Reshaping a minibinder against a transposase DDE domain protein

We begin with an 89-residue minibinder that lays five strands, and several loops, against a surface made mostly of loops. That surface belongs to our target, a transposase DDE domain-containing protein from Bacteroides heparinolyticus. Every structure and binding effect here is computed, and none has been measured.

The target sequence: MPLLVYEGKSGKMILPILRPGQRNKSLSVHDILKRIIERIHKVWPRCVIELRGDSNFCSHEFMDWVEDECCFIEFVTGITANSVLYGRIDKHLRRCRNRYKKDHSDVRMYHSFEYRAGTWQHSQRIIAKNEINALREHARFIVTSNCNNKPETIYTSCGEWSCG

The starting binder: MDDRDIRVIEDPGADPELVRKAREAAREYARRYPGLKFVVKIFVDKSGKSQRVKIVGKPSDDSPAIIFFLDPEGRELLRLYRDFNVRPR

The two are predicted to dock like this:
């Protein structure tokens, strides 16, 4: 899944970035992004840059770099589900299951919470999409610097590519 | 006090005095930029000793933003605009 760079006002995709296969993915992705972002920012210094990527681009180095050095960036990336993230939404998943039982119809609910993993310097917003239907129950997670917009709005703008 | 257009998000251990200063700054920003909804975020590093503030104002639906960064004393360090049509009163 490529990393997609969007112009913030229009939402148009500016540049897809394919993640190269290599032994040190975090450093390579970081270096490529930094060069591209610096060039874009030099040309359009007053624009906010939206970065959207899948879980392969989610790293504490990336998020720390954005928060510390690139305040003009808003990001939305997938994050790989793990037992800690599932634990944070346990009560919410129970509510989704109860609604499915009560309403006898498919459930899709969005929730957000602040979260800081042990390696992260700063808390970030996690958005969970929880779906229950006759075939399965599934939760997906994204991480974003956008604390203003509603979770569903942010999540659905992420598109169809894998977010984790 | 929680103004209806101002939401505050704090890391654990946020300094109450910094939170108070950040809320006051956001209230002033809200007066100067009516029609924006503000979110104040207080970042506390893992040691709990370094804190900073980011304040983002957006209209209700998404695209334009004004972003303020404050030091631990609540003083404005940086201000960014995403939409040049947003104006103070």

At the outset, binder K41 pairs with target E114, binder F43 rests on target E67 and H122, and binder K46 reaches the target loop around G118. Binder V39 and V56 meet target N148, while binder F69 and L80 cover target C71. Each candidate mutates the binder that is the running best at that moment.

1. We start with R52L/R82F. Binder R52 forms a salt bridge with target D68 and hydrogen bonds to H122, while binder R82 lies on target V48 and pairs with E50 and E74. Against the running best, this candidate likely loses on binding. The binder docks differently, with its L52 on target G11, I14, L15 and L18, and its F82 on target W44 and C47. Trading two charges for greasy side chains probably removes pairings that set the original orientation.

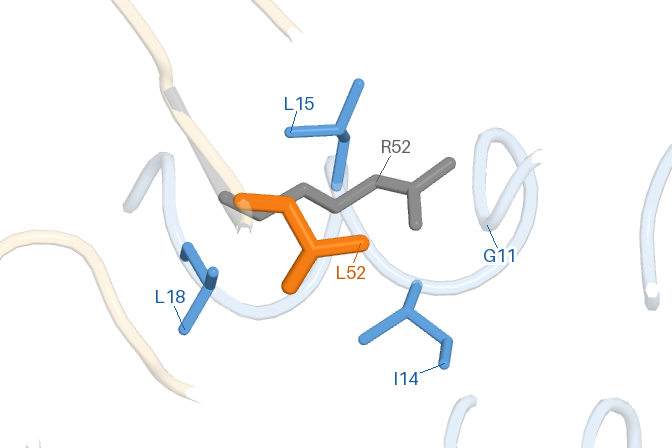
R52L near target G11, I14, L15 and L18, with the old binder laid onto the new pose, the old side chain gray, the new one orange and target residues blue. These views use one predicted model apiece and draw its polar contacts as dashes; some don't hold up in repeat predictions, and the text doesn't count them.

2. Next comes F69Y/L78E. Binder F69 rests against target C71, which binder L78 only grazes. The computed result is tighter binding, and we carry both mutations forward. Y69 keeps the packing and adds a hydrogen bond to the backbone of target C71, while binder E78 finds no lasting partner. The new hydroxyl plausibly helps offset polar contacts lost elsewhere, though we cannot separate the two mutations.

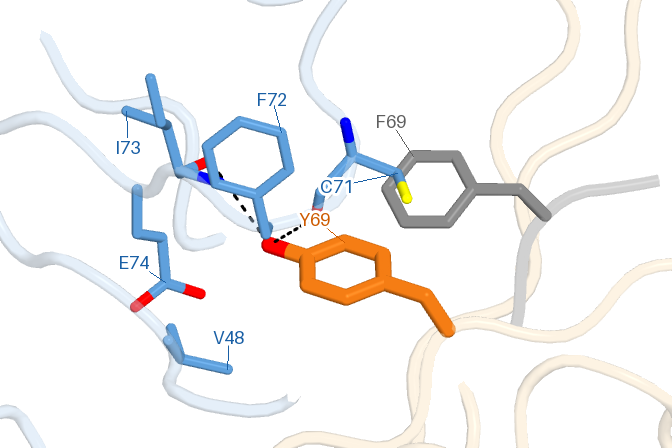
F69Y near target C71, F72 and E74, with the old binder laid onto the new pose.

3. Now take Q51R/F84Y. Binder Q51 has no regular contact with the target, and binder F84 just brushes target R46. Per the model, binding moves upward, and this becomes the running best. Neither new side chain holds on to the target, so local contacts do not explain the gain. It may come from a shift in pose, which lets binder D11 hydrogen bond to target S123 and binder K54 pair with target E74.

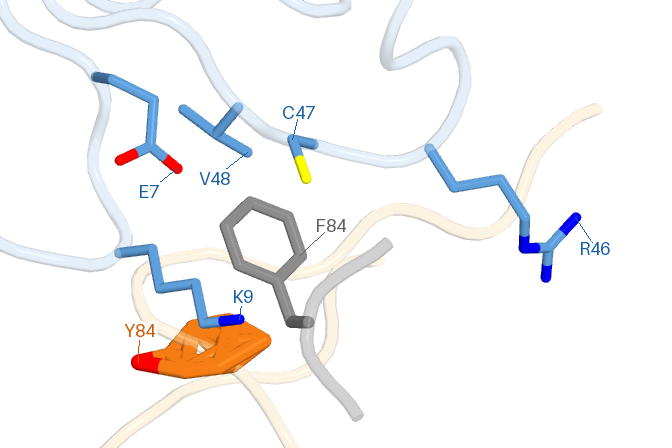
F84Y with target K9, R46, C47 and V48.

4. D45L changes a binder loop aspartate that lightly touches target Q121 and H122. In summary, we have a large predicted setback. The leucine makes only glancing contact, and its neighbor K46 loses a backbone hydrogen bond to target Q121. Aspartate often stabilizes turns, so its job here may be to shape the binder's own loop.

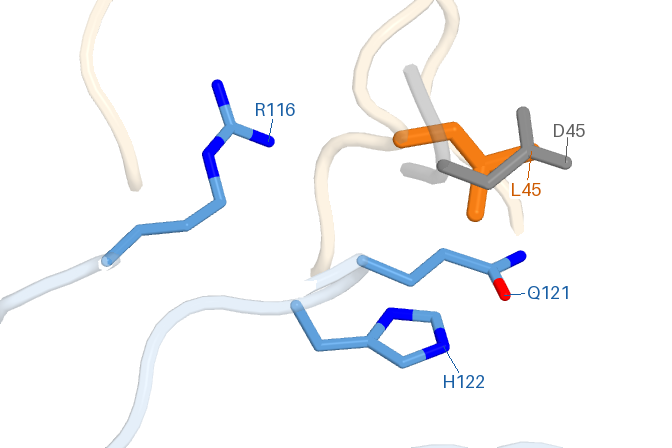
D45L beside target R116, Q121 and H122.

5. K41L replaces the lysine that pairs with target E114 and hydrogen bonds to the backbone of target S123. The computed verdict on binding is strongly unfavorable. The model can no longer place the binder reliably, so we have no new contacts to read. Leucine supplies neither the charge nor the hydrogen bond, which suggests that these interactions anchor the complex.

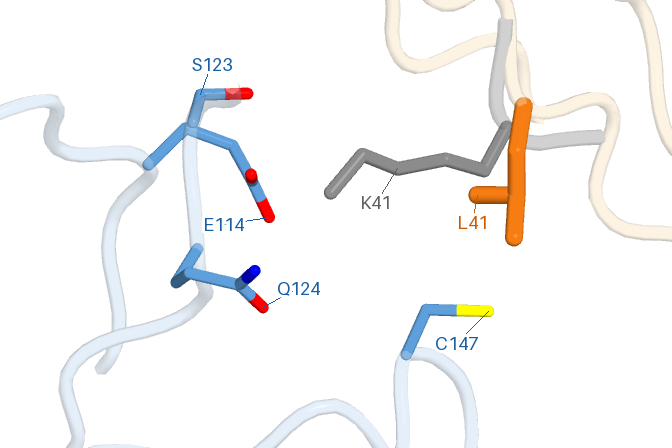
K41L laid onto the earlier pose, near target E114, S123 and C147.

6. K41Y/I67G changes that same lysine along with binder I67, which skims target V48 and E74. Against the running best, the pair likely loses heavily on binding. Again, no dependable pose emerges. Tyrosine cannot replace the positive charge facing target E114, and glycine may also loosen the binder's fourth strand.

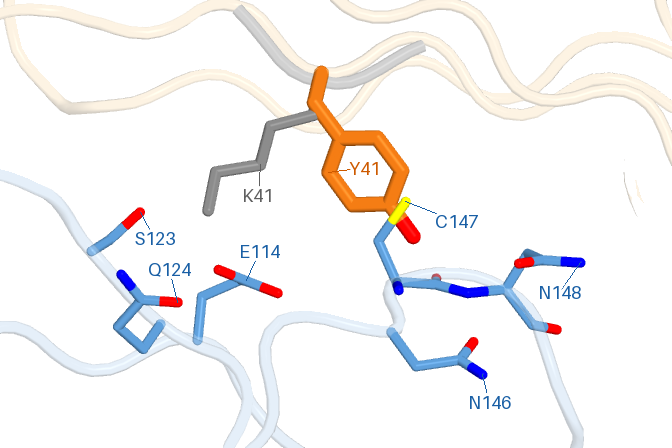
K41Y laid onto the earlier pose, near target E114, S123 and N148.

7. Consider K46W/D83E. Binder K46 hydrogen bonds to the backbone of target G118 and, through its own backbone, to target Q121. Binder D83 sits against target G8. Binding is computed to be far weaker, and the binder's placement becomes uncertain. A bulky tryptophan may fit this target loop poorly, although the two mutations are tested together.

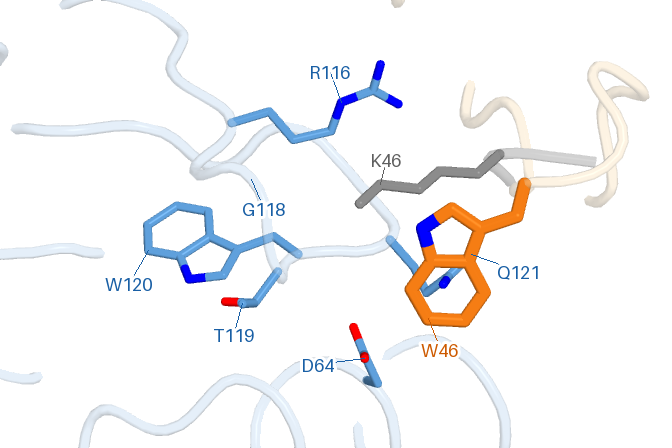
K46W laid onto the earlier pose, near target R116, G118, W120 and Q121.

8. K46N/R82Y alters that loop lysine and binder R82, which now lies on target V48, pairs with E74 and hydrogen bonds to N148 and N149. Modelled binding moves sharply downward. In a shifted pose, binder N46 merely leans on target Q121, and binder Y82 on target V48. Both positions give up their charge and their polar contacts, and either loss could be responsible.

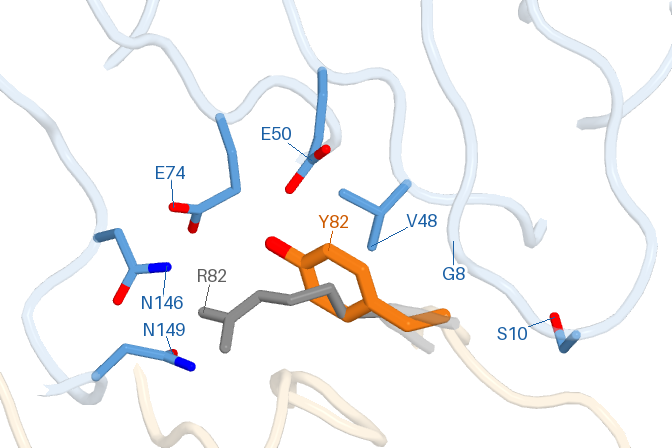
R82Y among target V48, E50, E74 and N149.

9. In F43H/D62L, the old phenylalanine rests on target E67 and H122, while the old aspartate has no consistent partner. The prediction amounts to a major setback. Binder H43 keeps the packing and even hydrogen bonds to target E67, and binder L62 grazes target T153. These contacts do not explain the loss, and they remind us that an added hydrogen bond guarantees nothing.

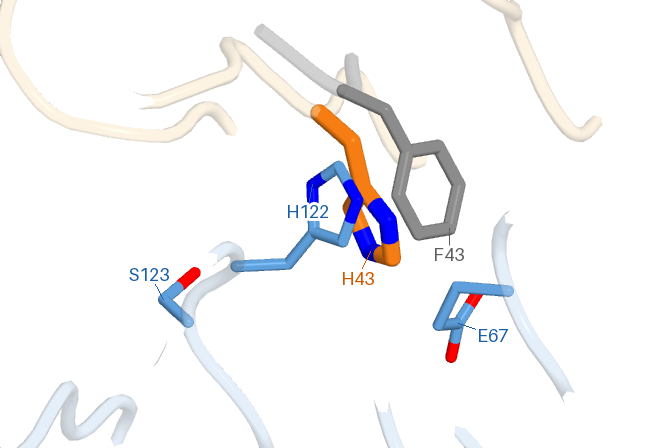
F43H with target E67, H122 and S123.

10. R79F changes an arginine on the binder's fifth strand that scarcely reaches target R46. Here the predicted binding verdict is very unfavorable. Phenylalanine touches just as lightly, but the pose shifts, and binder Y81 loses its backbone hydrogen bonds with target R46 and V48. The likely cost is indirect, through disturbed pairing between this strand and the target's backbone.

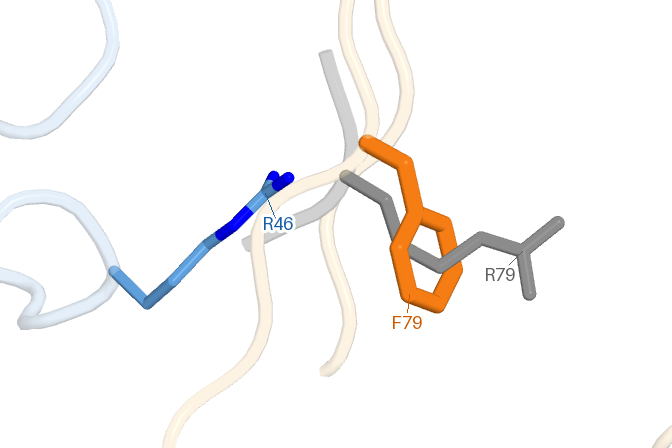
R79F beside target R46.

11. K58Q replaces a lysine on the third strand that hydrogen bonds to target N149. Against the running best, it likely wins on binding, and we keep it. Glutamine hydrogen bonds to both target N148 and N149, and binder D62 now engages target N149 and T153. An amide can both donate and accept hydrogen bonds, which probably suits these adjacent asparagines.

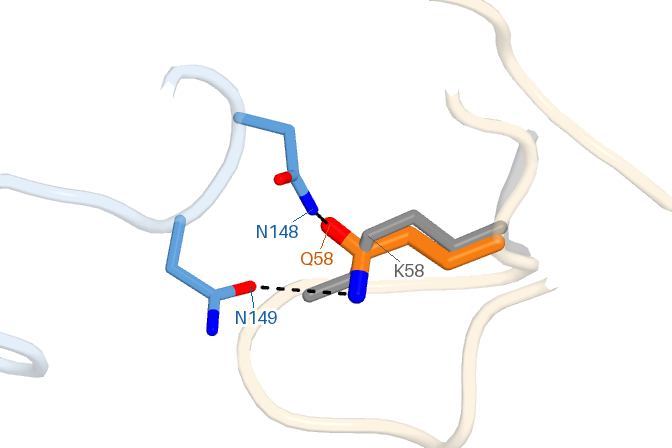
K58Q with target N148 and N149.

12. F43E returns us to the ring lying on target E67 and H122. Computed binding is essentially unaltered, so the running best keeps F43. The glutamate still contacts target H122 but sits near the like charge of E67. A new salt bridge from binder R51 to target D68 may compensate, and a ring appears not to be essential here.

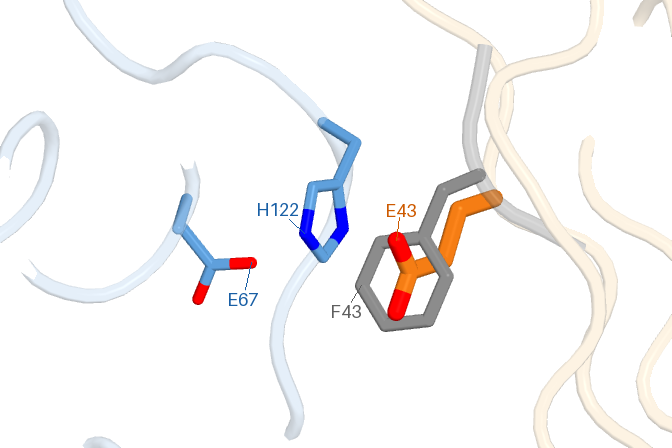
F43E beside target E67 and H122.

13. Now V39Y/D83E. Binder V39 sits against target C147 and N148, while binder D83 touches target K9 and hydrogen bonds to its backbone. Per the model, binding moves neither clearly up nor down, and neither mutation is kept. Binder Y39 retains target N148, and binder E83 only brushes target G8. Gains elsewhere, including binder R51 pairing with target D68, may balance the losses.

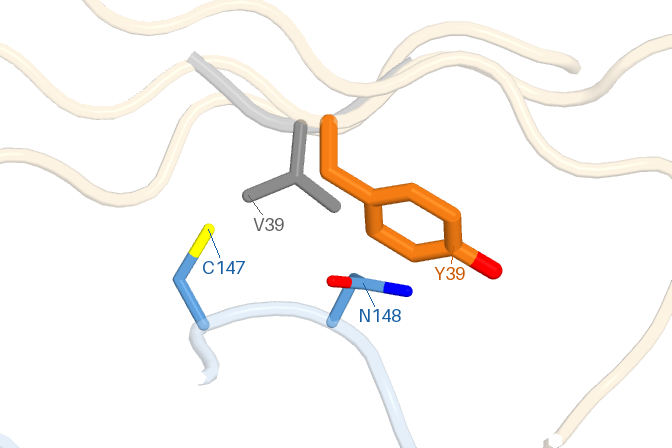
V39Y with target C147 and N148.

14. With D45V/V56A, we change the aspartate skimming target R116, Q121 and H122, and the valine resting on target N148. The summary is a severe predicted setback. Binder A56 still meets target N148, but binder V45 has no stable contact. The pose shifts, and binder K46 loses its hydrogen bonds to target G118 and W120. This fits a loop-shaping role for D45, though V56A may contribute.

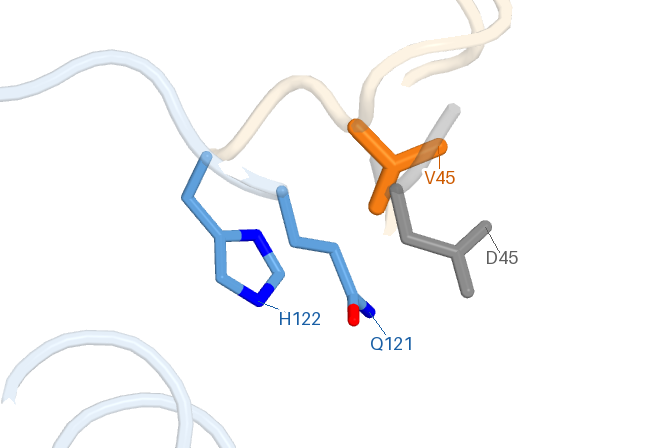
D45V near target Q121 and H122.

15. P12Y/R79K replaces a proline lying against target R116 and the arginine at the fringe of target R46. The modelled binding verdict is neutral, and the running best stands. Binder Y12 contacts target R116 and S123, while binder K79 remains peripheral. The extra packing seems to add little, and lysine may be tolerated at 79 because it stays long and positive.

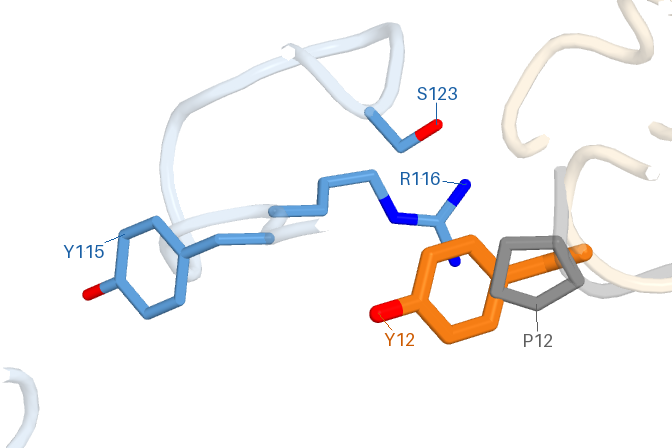
P12Y beside target Y115, R116 and S123.

16. D45E/D62N changes two binder aspartates. D45 grazes target R116, Q121 and H122, while D62 touches target T153 and bonds through its backbone to target N149. This candidate likely loses on binding to the running best. The pose shifts, binder E45 approaches the negative charge of target D68, and binder N62 disengages. Either the repulsion or the lost contacts could account for the result.

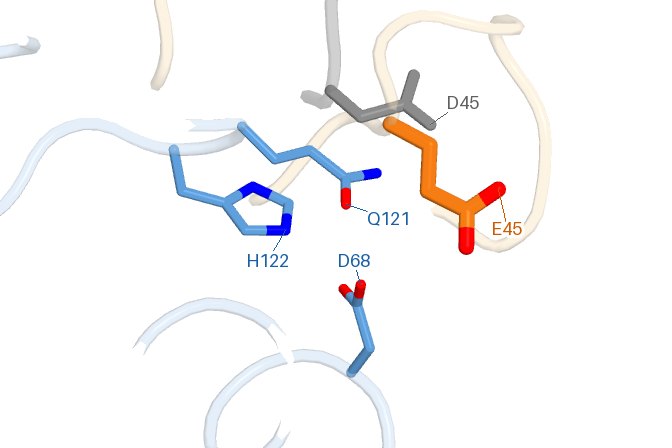
D45E with target D68, Q121 and H122.

17. D45I/K46L changes the same lightly engaged D45 and its neighbor, which rests on target R116 and hydrogen bonds to the backbones of G118 and W120. The calculation gives weaker binding. Both new side chains meet target Q121, and binder L46 also touches target R116 and pairs backbone to backbone with Q121. These contacts apparently cannot replace what the charged pair provides.

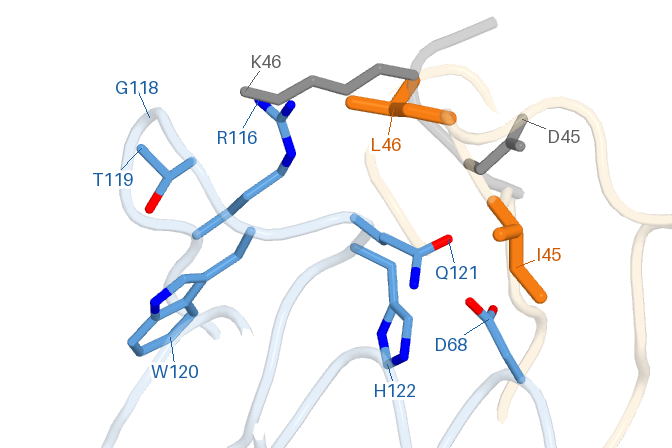
D45I/K46L among target R116, G118, W120 and Q121.

18. In L80F/V86E, the old leucine nestles against target R46, C71 and F72, and the old valine touches target C47 and bonds through its backbone to W44. In summary, the change is predicted to be neutral, and we do not keep it. Binder F80 retains the same partners, while binder E86 lets go. There seems to be room for a ring at 80, although opposing effects could be cancelling.

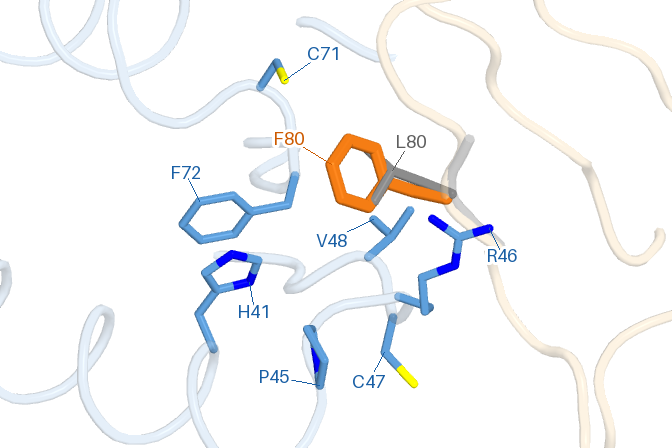
L80F with target R46, C71 and F72.

Our overall best is therefore candidate 11, carrying Q51R/K58Q/F69Y/L78E/F84Y. It is predicted to bind far better than the starting design, with a confidently modelled interface.

Its sequence: MDDRDIRVIEDPGADPELVRKAREAAREYARRYPGLKFVVKIFVDKSGKSRRVKIVGQPSDDSPAIIFYLDPEGRELERLYRDYNVRPR

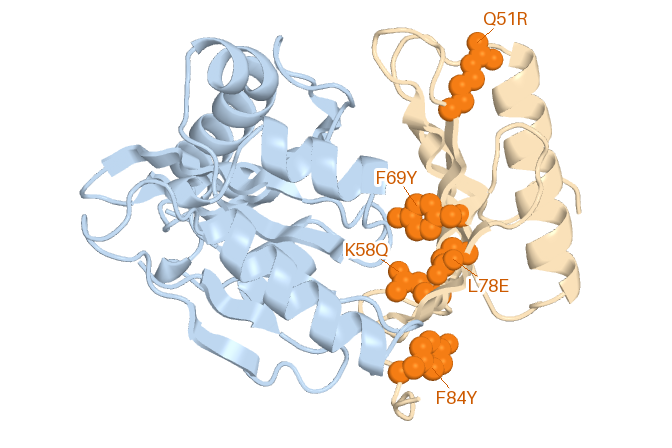
The whole final complex, with the target pale blue, the binder pale orange and side chains that differ from the start as orange spheres.

So what does this target want? The predictions favor well-placed polar side chains: a lysine at binder 41 for target E114 and S123, an aspartate at binder 45 that probably shapes its loop, and a glutamine at binder 58 for target N148 and N149. Single mutations support each of these. Paired mutations point, less firmly, to binder K46 for the target's G118 loop, binder R52 and R82 for its acidic residues, and binder Y69 for its C71 backbone.

The predictions also favor keeping binder Y81 paired with the backbone of target R46 and V48, with a positive residue at binder 79 and a hydrophobic one at 80. They allow some freedom at binder 12, 39 and 43. What they warn against most consistently is replacing the binder's charged residues with greasy or aromatic ones, even at positions such as 45 and 79 that hardly touch the target.